Mutating a minibinder against a thioesterase-like protein

The target was a fluoroacetyl-CoA-specific thioesterase-like domain-containing protein, or possibly one domain of it: MAPGLKGQKQTLVCEHNVAGHVGKFSTPSMIQLMEQASSIGVADQLEEGQVSVGIEVNIRHLAAADIGATIVAHAELVEVDRNRLTFNVVAYDADKKIGEGTHKRAIITPRG

The starting binder had 63 residues: QNEVERLFLRALFEFLREFEEESPEIEVNFKAELEEEDDGPLRMTISAKGKNRSRRAIVIFRR

Here is the predicted structure of the unmutated complex.
Amino acid sequence: MAPGLKGQKQTLVCEHNVAGHVGKFSTPSMIQLMEQASSIGVADQLEEGQVSVGIEVNIRHLAAADIGATIVAHAELVEVDRNRLTFNVVAYDADKKIGEGTHKRAIITPRG
Amino acid sequence: QNEVERLFLRALFEFLREFEEESPEIEVNFKAELEEEDDGPLRMTISAKGKNRSRRAIVIFRR
């Protein structure tokens, strides 16, 4: 597994993923989308029986997005250190960046 | 769904729910320390900083 792998995932902003007091796309939903993009980016490079799990996020939520917007998260694998993977992550509402940062995942083999 | 992944997401969502009024403009630092053995505790350090407040918590899940 080598740096340069990319993944993406999109979601529709709706009543189930907004912050209740403000009615805008929520921070944890944005981070979950970034995590999903990262997981997708490396999924076909994992060996049978392996999964990746999230272990770190360092992100900034930069802008609001309204119900009805489509948010796209992009992840790029930038560092591989043994079983630890580091991604650069960004999220967009159309051409507007609404979040950015880094995410780390660990490759594990669950006991089964 | 892996238990570590589930706990990671649960801690993230529960911690940030109390920050809803700061959305957007939130900086989040979240780290889970994964033990080499599956029988160790899972320790998570979560912090968030918004325009008007900040919060930090340590969450430990016994496994």

The site comprised a target strand running from Val53 to His61 and a neighboring helical surface bearing Thr27, Pro28, Ile31, Gln32 and Glu35. The binder's first strand paired with the target strand through backbone hydrogen bonds, while its first helix laid side chains across both surfaces. Every structure and binding effect described here was computed, not measured. Each round modified the current lead, meaning the best design so far.

Round 1 put asparagine in place of the binder's Phe8, methionine in place of Ser23 and phenylalanine in place of Lys31. Helix residue Phe8 had rested on target Gly54 and Ile55, strand residue Lys31 had touched target Glu56, and loop residue Ser23 had no lasting partner. The mutations were predicted to weaken binding greatly, and no reliable complex emerged. Losing the ring at position 8 was a plausible cause, though not an isolated one.

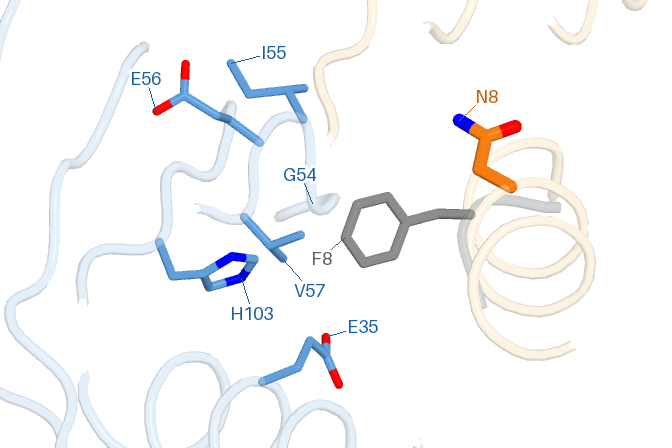
Asparagine in place of Phe8 near target Gly54 and Ile55, with the old side chain gray, the new one orange and target residues blue. Dashes in these pictures mark polar contacts in a single prediction; some don't hold up in repeat predictions, and the text doesn't count them.

Round 2 tried phenylalanine in place of Ser23, proline in place of Ile26 and serine in place of Asn29. The loop backbone at Ile26 had hydrogen-bonded to target His61, and Asn29 to target Asn58. Predicted binding weakened sharply, with no dependable placement of the binder. Proline lacks an amide hydrogen and restricts the backbone, so it may have disrupted strand pairing.

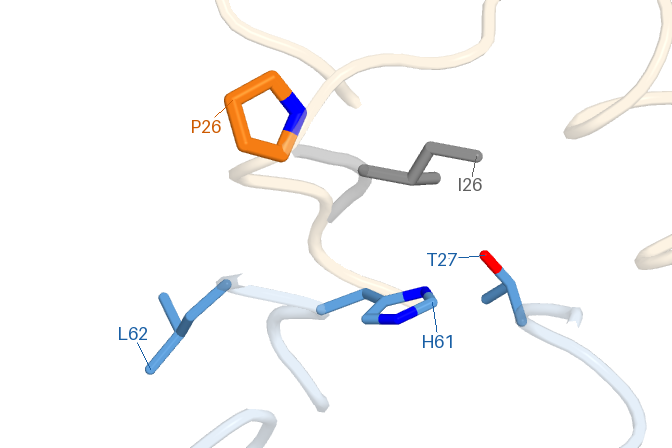
Proline in place of Ile26, overlaid on the earlier pose near target Thr27, His61 and Leu62.

Round 3 introduced isoleucine in place of Val4 and tyrosine in place of both Glu20 and Lys31. On the target, Val4 had touched Val53, Glu20 had met Ala19 and the Gly20 backbone, and Lys31 had met Glu56. This set was predicted to weaken binding. The tyrosines hydrogen-bonded to target Thr27 and Glu56, but the binder shifted, Ile4 lost contact and Phe30 left target Val57. The new bonds apparently did not repay the lost packing.

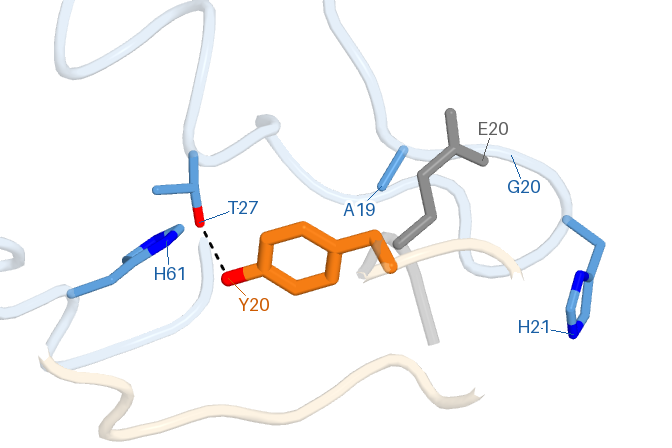
Tyrosine in place of Glu20, near target Ala19, Gly20 and Thr27.

In round 4 the binder received tyrosine in place of Asn2, leucine in place of Ala32 and threonine in place of Asp38. The original residues had contacted target Val53, Ile55 and Arg111, respectively, the last through a salt bridge. Modelled binding weakened. Tyr2 moved to target Val51 and Leu32 kept alanine's contacts, but the salt bridge vanished and binder Phe8 slipped from target Gly54 and Ile55 to Val57. Either loss could have mattered.

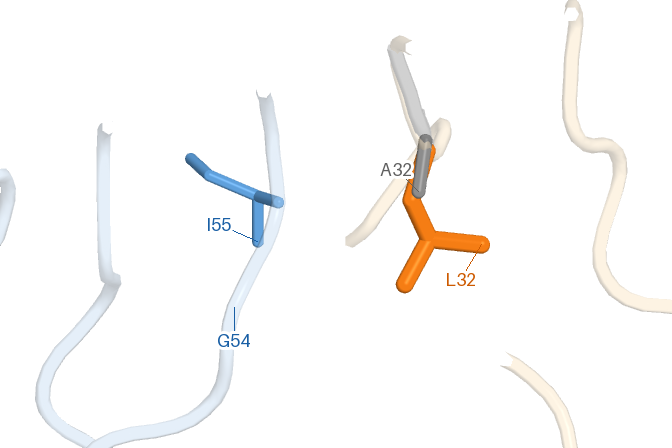
Leucine in place of Ala32, beside target Gly54 and Ile55.

Round 5 placed lysine in place of Leu9, tyrosine in place of Leu16 and threonine in place of Pro24. Leu9 had grazed target Gln32 and Glu35, Leu16 had covered target Thr27 and Pro28, and Pro24 had leaned on target His61, Ala63 and Ala64. The prediction was for much weaker binding, without a trustworthy pose. More polar side chains may have spoiled the packing, and removing proline may have loosened the loop.

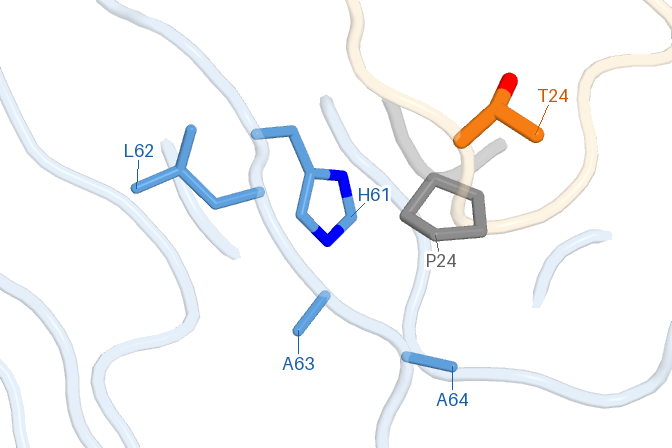
Threonine in place of Pro24, near target His61 through Ala64.

Round 6 combined methionine in place of Ile26 with tryptophan in place of Phe30. Their backbones had paired with target His61 and Val57, respectively, and Phe30 had also packed against that valine. The pair was predicted to weaken binding severely. No convincing arrangement was found, perhaps because the larger indole ring did not fit beside the paired strands.

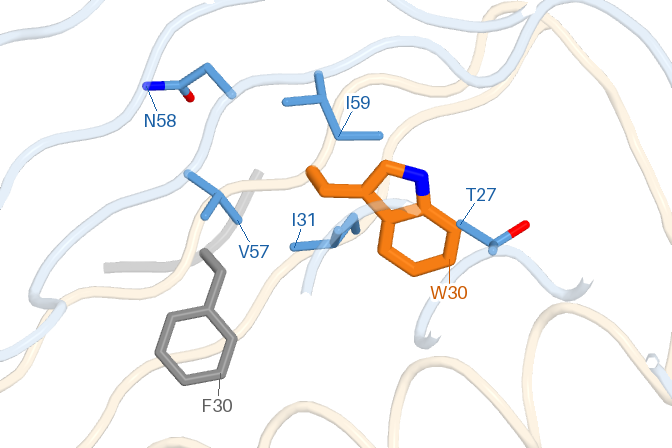
Tryptophan in place of Phe30, overlaid on the earlier pose near target Ile31, Val57 and Ile59.

Round 7 put aspartate in place of Phe8 and arginine in place of Leu12, helix residues that had covered target Gly54, Ile55 and Ile31. Binding was predicted to weaken. Both new residues hydrogen-bonded to the target's Gly54 backbone, and Arg12 formed a salt bridge with target Glu35 while approaching the like-charged Arg105. Charged groups are costly to strip of water, which probably made them poor substitutes for nonpolar packing.

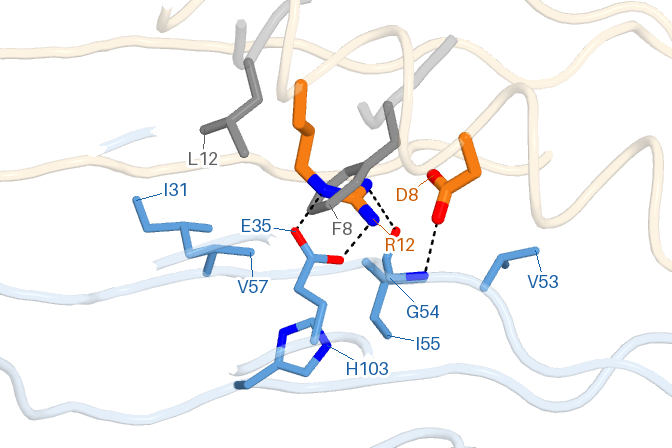
Aspartate in place of Phe8 and arginine in place of Leu12, near target Ile31, Glu35 and Gly54.

Round 8 tested asparagine in place of the unengaged Ser23 and serine in place of Asn29, which had hydrogen-bonded to target Asn58. Computed binding weakened. Asn23 found no steady partner, and Ser29 only brushed target Ile59 and Arg60. Serine may have been too short to keep the bond, and new bonds from binder Glu20 to target Thr27 apparently did not compensate.

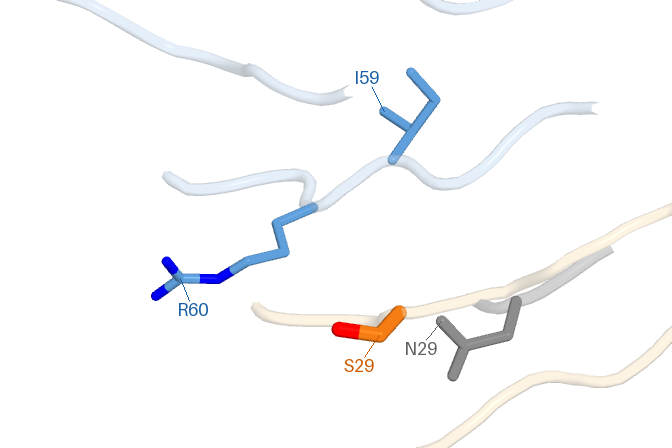
Serine in place of Asn29 near target Ile59 and Arg60, with the old binder overlaid on the new pose.

Round 9 brought histidine in place of Phe8, which had lain over target Gly54 and Ile55, and tyrosine in place of Glu27, which had touched target Arg60. These mutations were predicted to weaken binding. Tyr27 kept the arginine contact, while His8 hydrogen-bonded to target Glu35 and Gly54 but no longer covered Ile55. Position 8 again seemed to need a hydrophobic ring more than polar bonds.

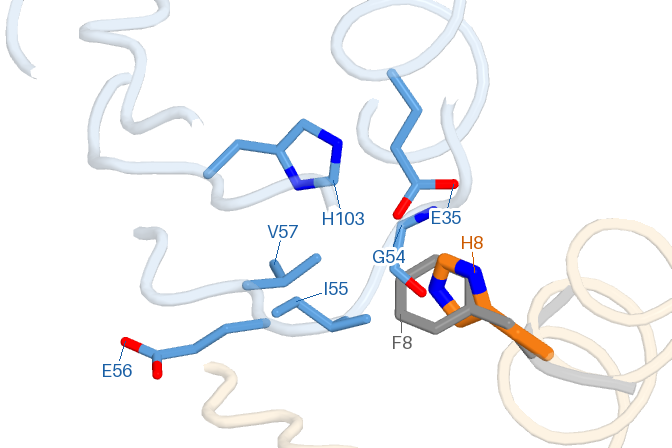
Histidine in place of Phe8, near target Glu35, Gly54 and Ile55.

Round 10, still built on the starting design, used isoleucine in place of Leu12, valine in place of Glu27 and histidine in place of Asn52. Leu12 had touched target Ile31 and Glu27 target Arg60, while loop residue Asn52 had no stable contact. The combination was predicted to strengthen binding and became the current lead. Ile12 kept its partner and His52 stayed unengaged, but the binder shifted. Val27 now met target Thr27, Pro24 reached target His21, and Phe8 extended onto target Glu56 and Val57. Better nonpolar packing may have explained the gain, though no single mutation could be credited.

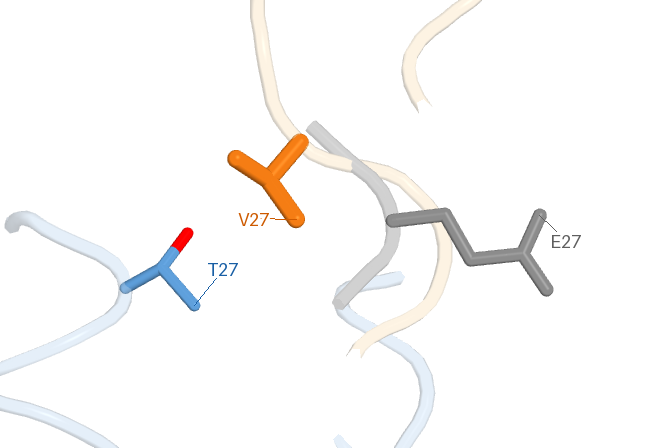
Valine in place of Glu27 near target Thr27, with the old binder overlaid on the new pose.

Round 11 altered the binder's strand, with serine in place of Lys31 and leucine in place of Glu33. In the shifted pose, Lys31 had rested on target Asn58, and Glu33 against target Glu56. Predicted binding strengthened, and both mutations joined the current lead. Ser31 and Leu33 kept those partners, and binder Val4 regained a contact with target Val53 lost in round 10. Leucine plausibly preserved packing while removing repulsion between the glutamates, although serine may also have contributed.

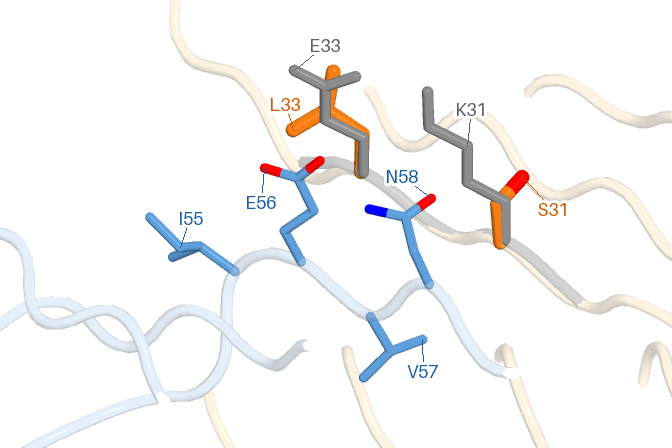
Leucine in place of Glu33 and serine in place of Lys31, along target Ile55 through Asn58.

Round 12 tried serine in place of Leu9, asparagine in place of Ser23 and threonine in place of Asn29. Leu9 had contacted target Glu35, Ser23 had remained free, and Asn29 had by now only skimmed target Ile59 and Arg60. Predicted binding was essentially unchanged, so the current lead stayed. Ser9 hydrogen-bonded to target Glu35 and Thr29 packed against target Arg60, perhaps offsetting contacts lost by binder Phe13 and Pro24.

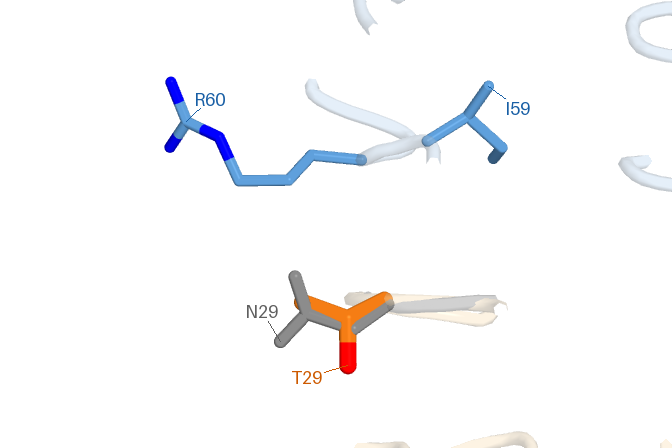
Threonine in place of Asn29, beside target Ile59 and Arg60.

Round 13 put isoleucine in place of Val4, aspartate in place of Glu5 and threonine in place of the lightly engaged Asn29. Val4 and Glu5 had both touched target Val53. Glu5, though near target Glu35, had also bonded to the target's Gly54 backbone and formed a salt bridge with its Arg105. Modelled binding held about level, and the mutations were not kept. Ile4 and Asp5 reproduced those interactions, probably because their chemistry was so similar, and Thr29 again met target Arg60.

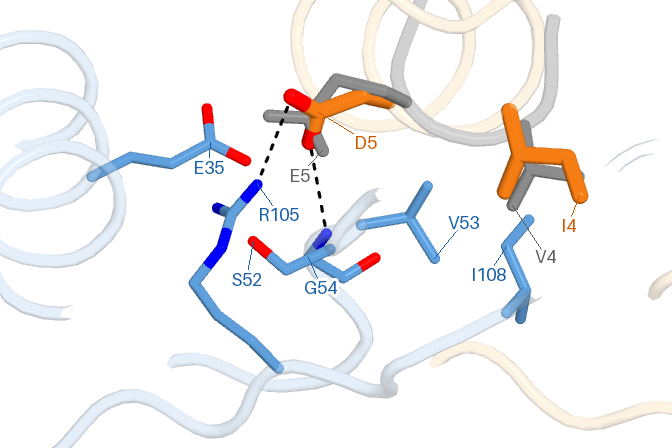
Aspartate in place of Glu5 and isoleucine in place of Val4, near target Val53, Gly54 and Arg105.

Round 14 introduced isoleucine in place of Leu9, methionine in place of Phe30 and histidine in place of Leu33. The leucines had touched target Glu35 and Glu56, and Phe30 had nestled among target Ile31, Val57 and Ile59. The changes were predicted to weaken binding. Ile9 added target Gln32 and His33 hydrogen-bonded to target Glu56, but Met30 lost its packing against target Ile59 while keeping the backbone bond. Flexible methionine may have filled that space less well than a ring.

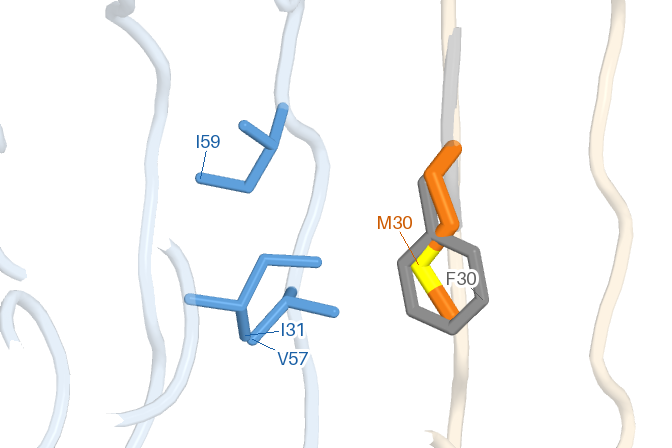
Methionine in place of Phe30, among target Ile31, Val57 and Ile59.

Round 15 paired phenylalanine in place of Val4, a neighbor of target Val53, with methionine in place of Phe30 at the same hydrophobic patch. Computed binding weakened greatly. Phe4 reached target Val53 and Ile55, but the binder moved and Met30 was left with only a backbone bond to target Val57. With binder Ile26 again paired to target His61, the strand had apparently slid back to its starting alignment. Added bulk at position 4 may have displaced a strand less firmly anchored by methionine.

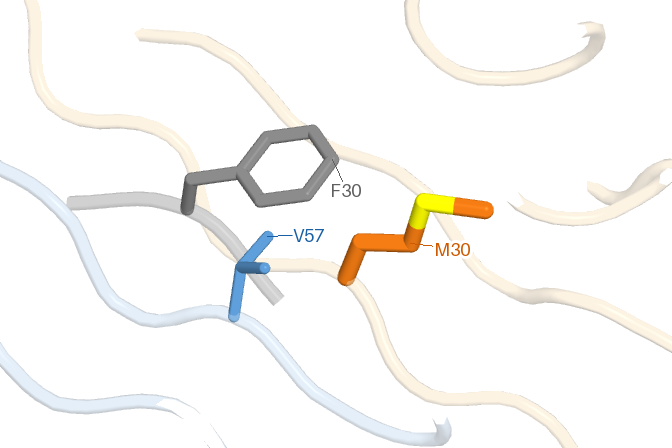
Methionine in place of Phe30 near target Val57, with the old binder overlaid on the new pose.

Round 16 tested asparagine in place of the free Ser23 and threonine in place of Asn29, at the fringe of target Ile59 and Arg60. Binding was predicted to stay much the same, and the current lead was retained. Asn23 remained unengaged and Thr29 lay against target Arg60. Since round 12 differed only by Ser9, that mutation also appeared roughly neutral.

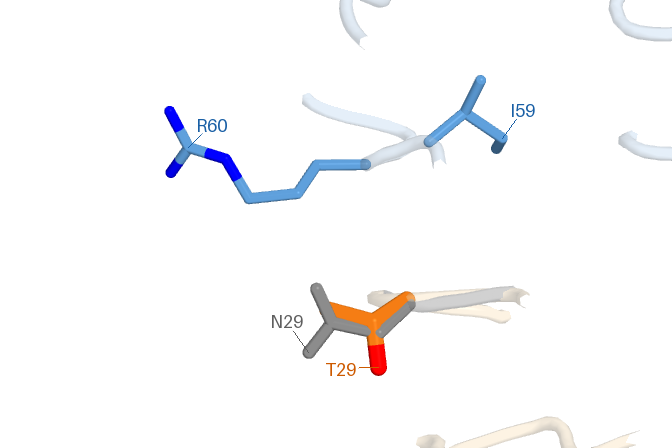
Threonine in place of Asn29, with target Ile59 and Arg60.

Round 17 gave the binder glutamate in place of Val27 and arginine in place of Ser31, which had touched target Thr27 and Asn58, respectively. The prediction showed little change in binding, and neither mutation was adopted. Glu27 only grazed target His61 and Leu62, while Arg31 hydrogen-bonded to target Asn58 and binder Glu20 to target Thr27. Either valine was dispensable by this stage, or the new bonds made up for its loss.

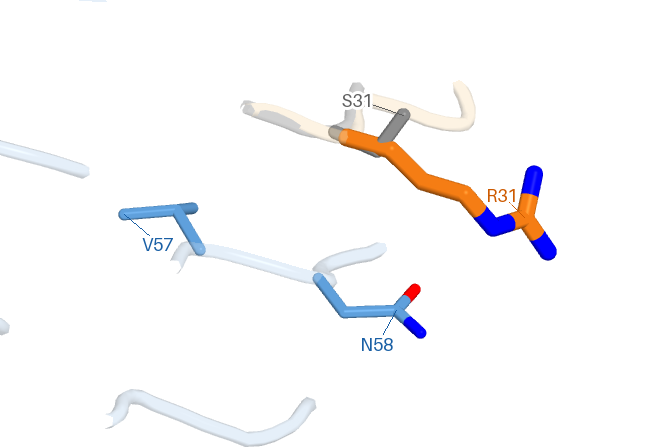
Arginine in place of Ser31, beside target Val57 and Asn58.

Round 18 put methionine in place of Phe8, tryptophan in place of Phe13 and serine in place of Glu20. Phe8 had spanned target Gly54 through Val57, Phe13 had rested on target Pro28 and Gln32, and Glu20 had made only glancing contacts. This set was predicted to weaken binding drastically. Met8 scarcely reached target Gly54, Trp13 lay on target Ser26 and Pro28, and Ser20 merely brushed target His21. Binder Ile12 also left target Ile31, suggesting that the helix had lost its close fit.

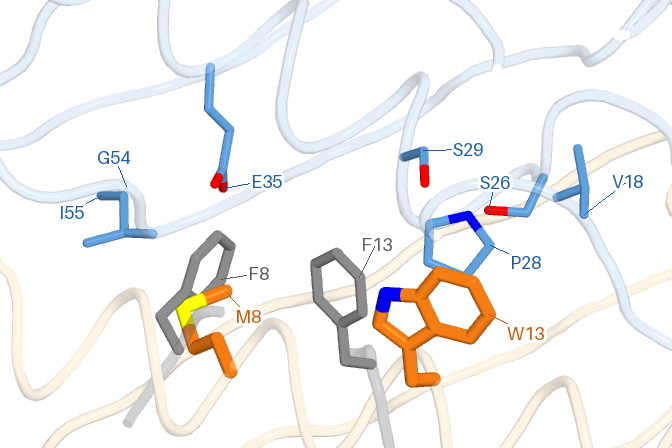
Methionine in place of Phe8 and tryptophan in place of Phe13, near target Ser26, Pro28, Gly54 and Ile55.

The best design came from round 11, carried Ile12, Val27, Ser31, Leu33 and His52, and was predicted to bind far more strongly than the start: QNEVERLFLRAIFEFLREFEEESPEIVVNFSALLEEEDDGPLRMTISAKGKHRSRRAIVIFRR

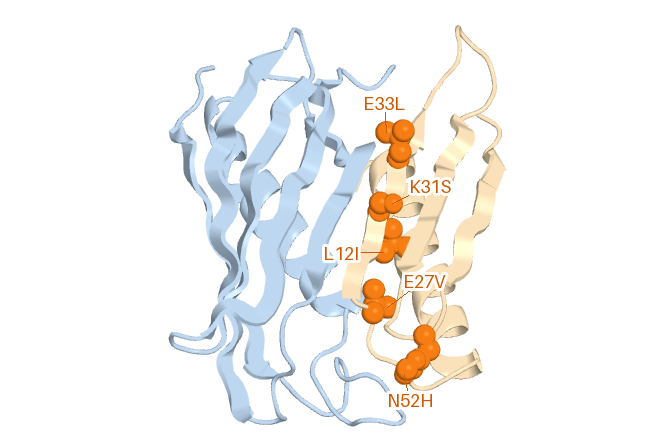
The final complex, with the target pale blue, the binder pale orange and side chains that differ from the start as orange spheres.

The predictions favored a binder that paired with the target's strand and covered the adjoining surface with hydrophobic side chains. In the preferred alignment, shifted by two residues from the start, the backbones of binder Val28, Phe30, Ala32 and Leu34 bonded to target His61, Ile59, Val57 and Ile55. Phenylalanine was favored at binder positions 8 and 30, where every replacement fared worse, though always alongside other mutations. Nonpolar residues at positions 12, 13 and 16 covered the target around Pro28 and Ile31, an acidic residue at position 5 met target Arg105, and leucine at position 33 suited target Glu56. Binder positions 9, 27, 29 and 31 tolerated some variety.

The predictions argued against trading the central rings for polar or flexible side chains, even when hydrogen bonds were gained. More tentatively, they disfavored proline at binder position 26, much larger side chains at positions 4 and 30, and a negative charge facing target Glu56.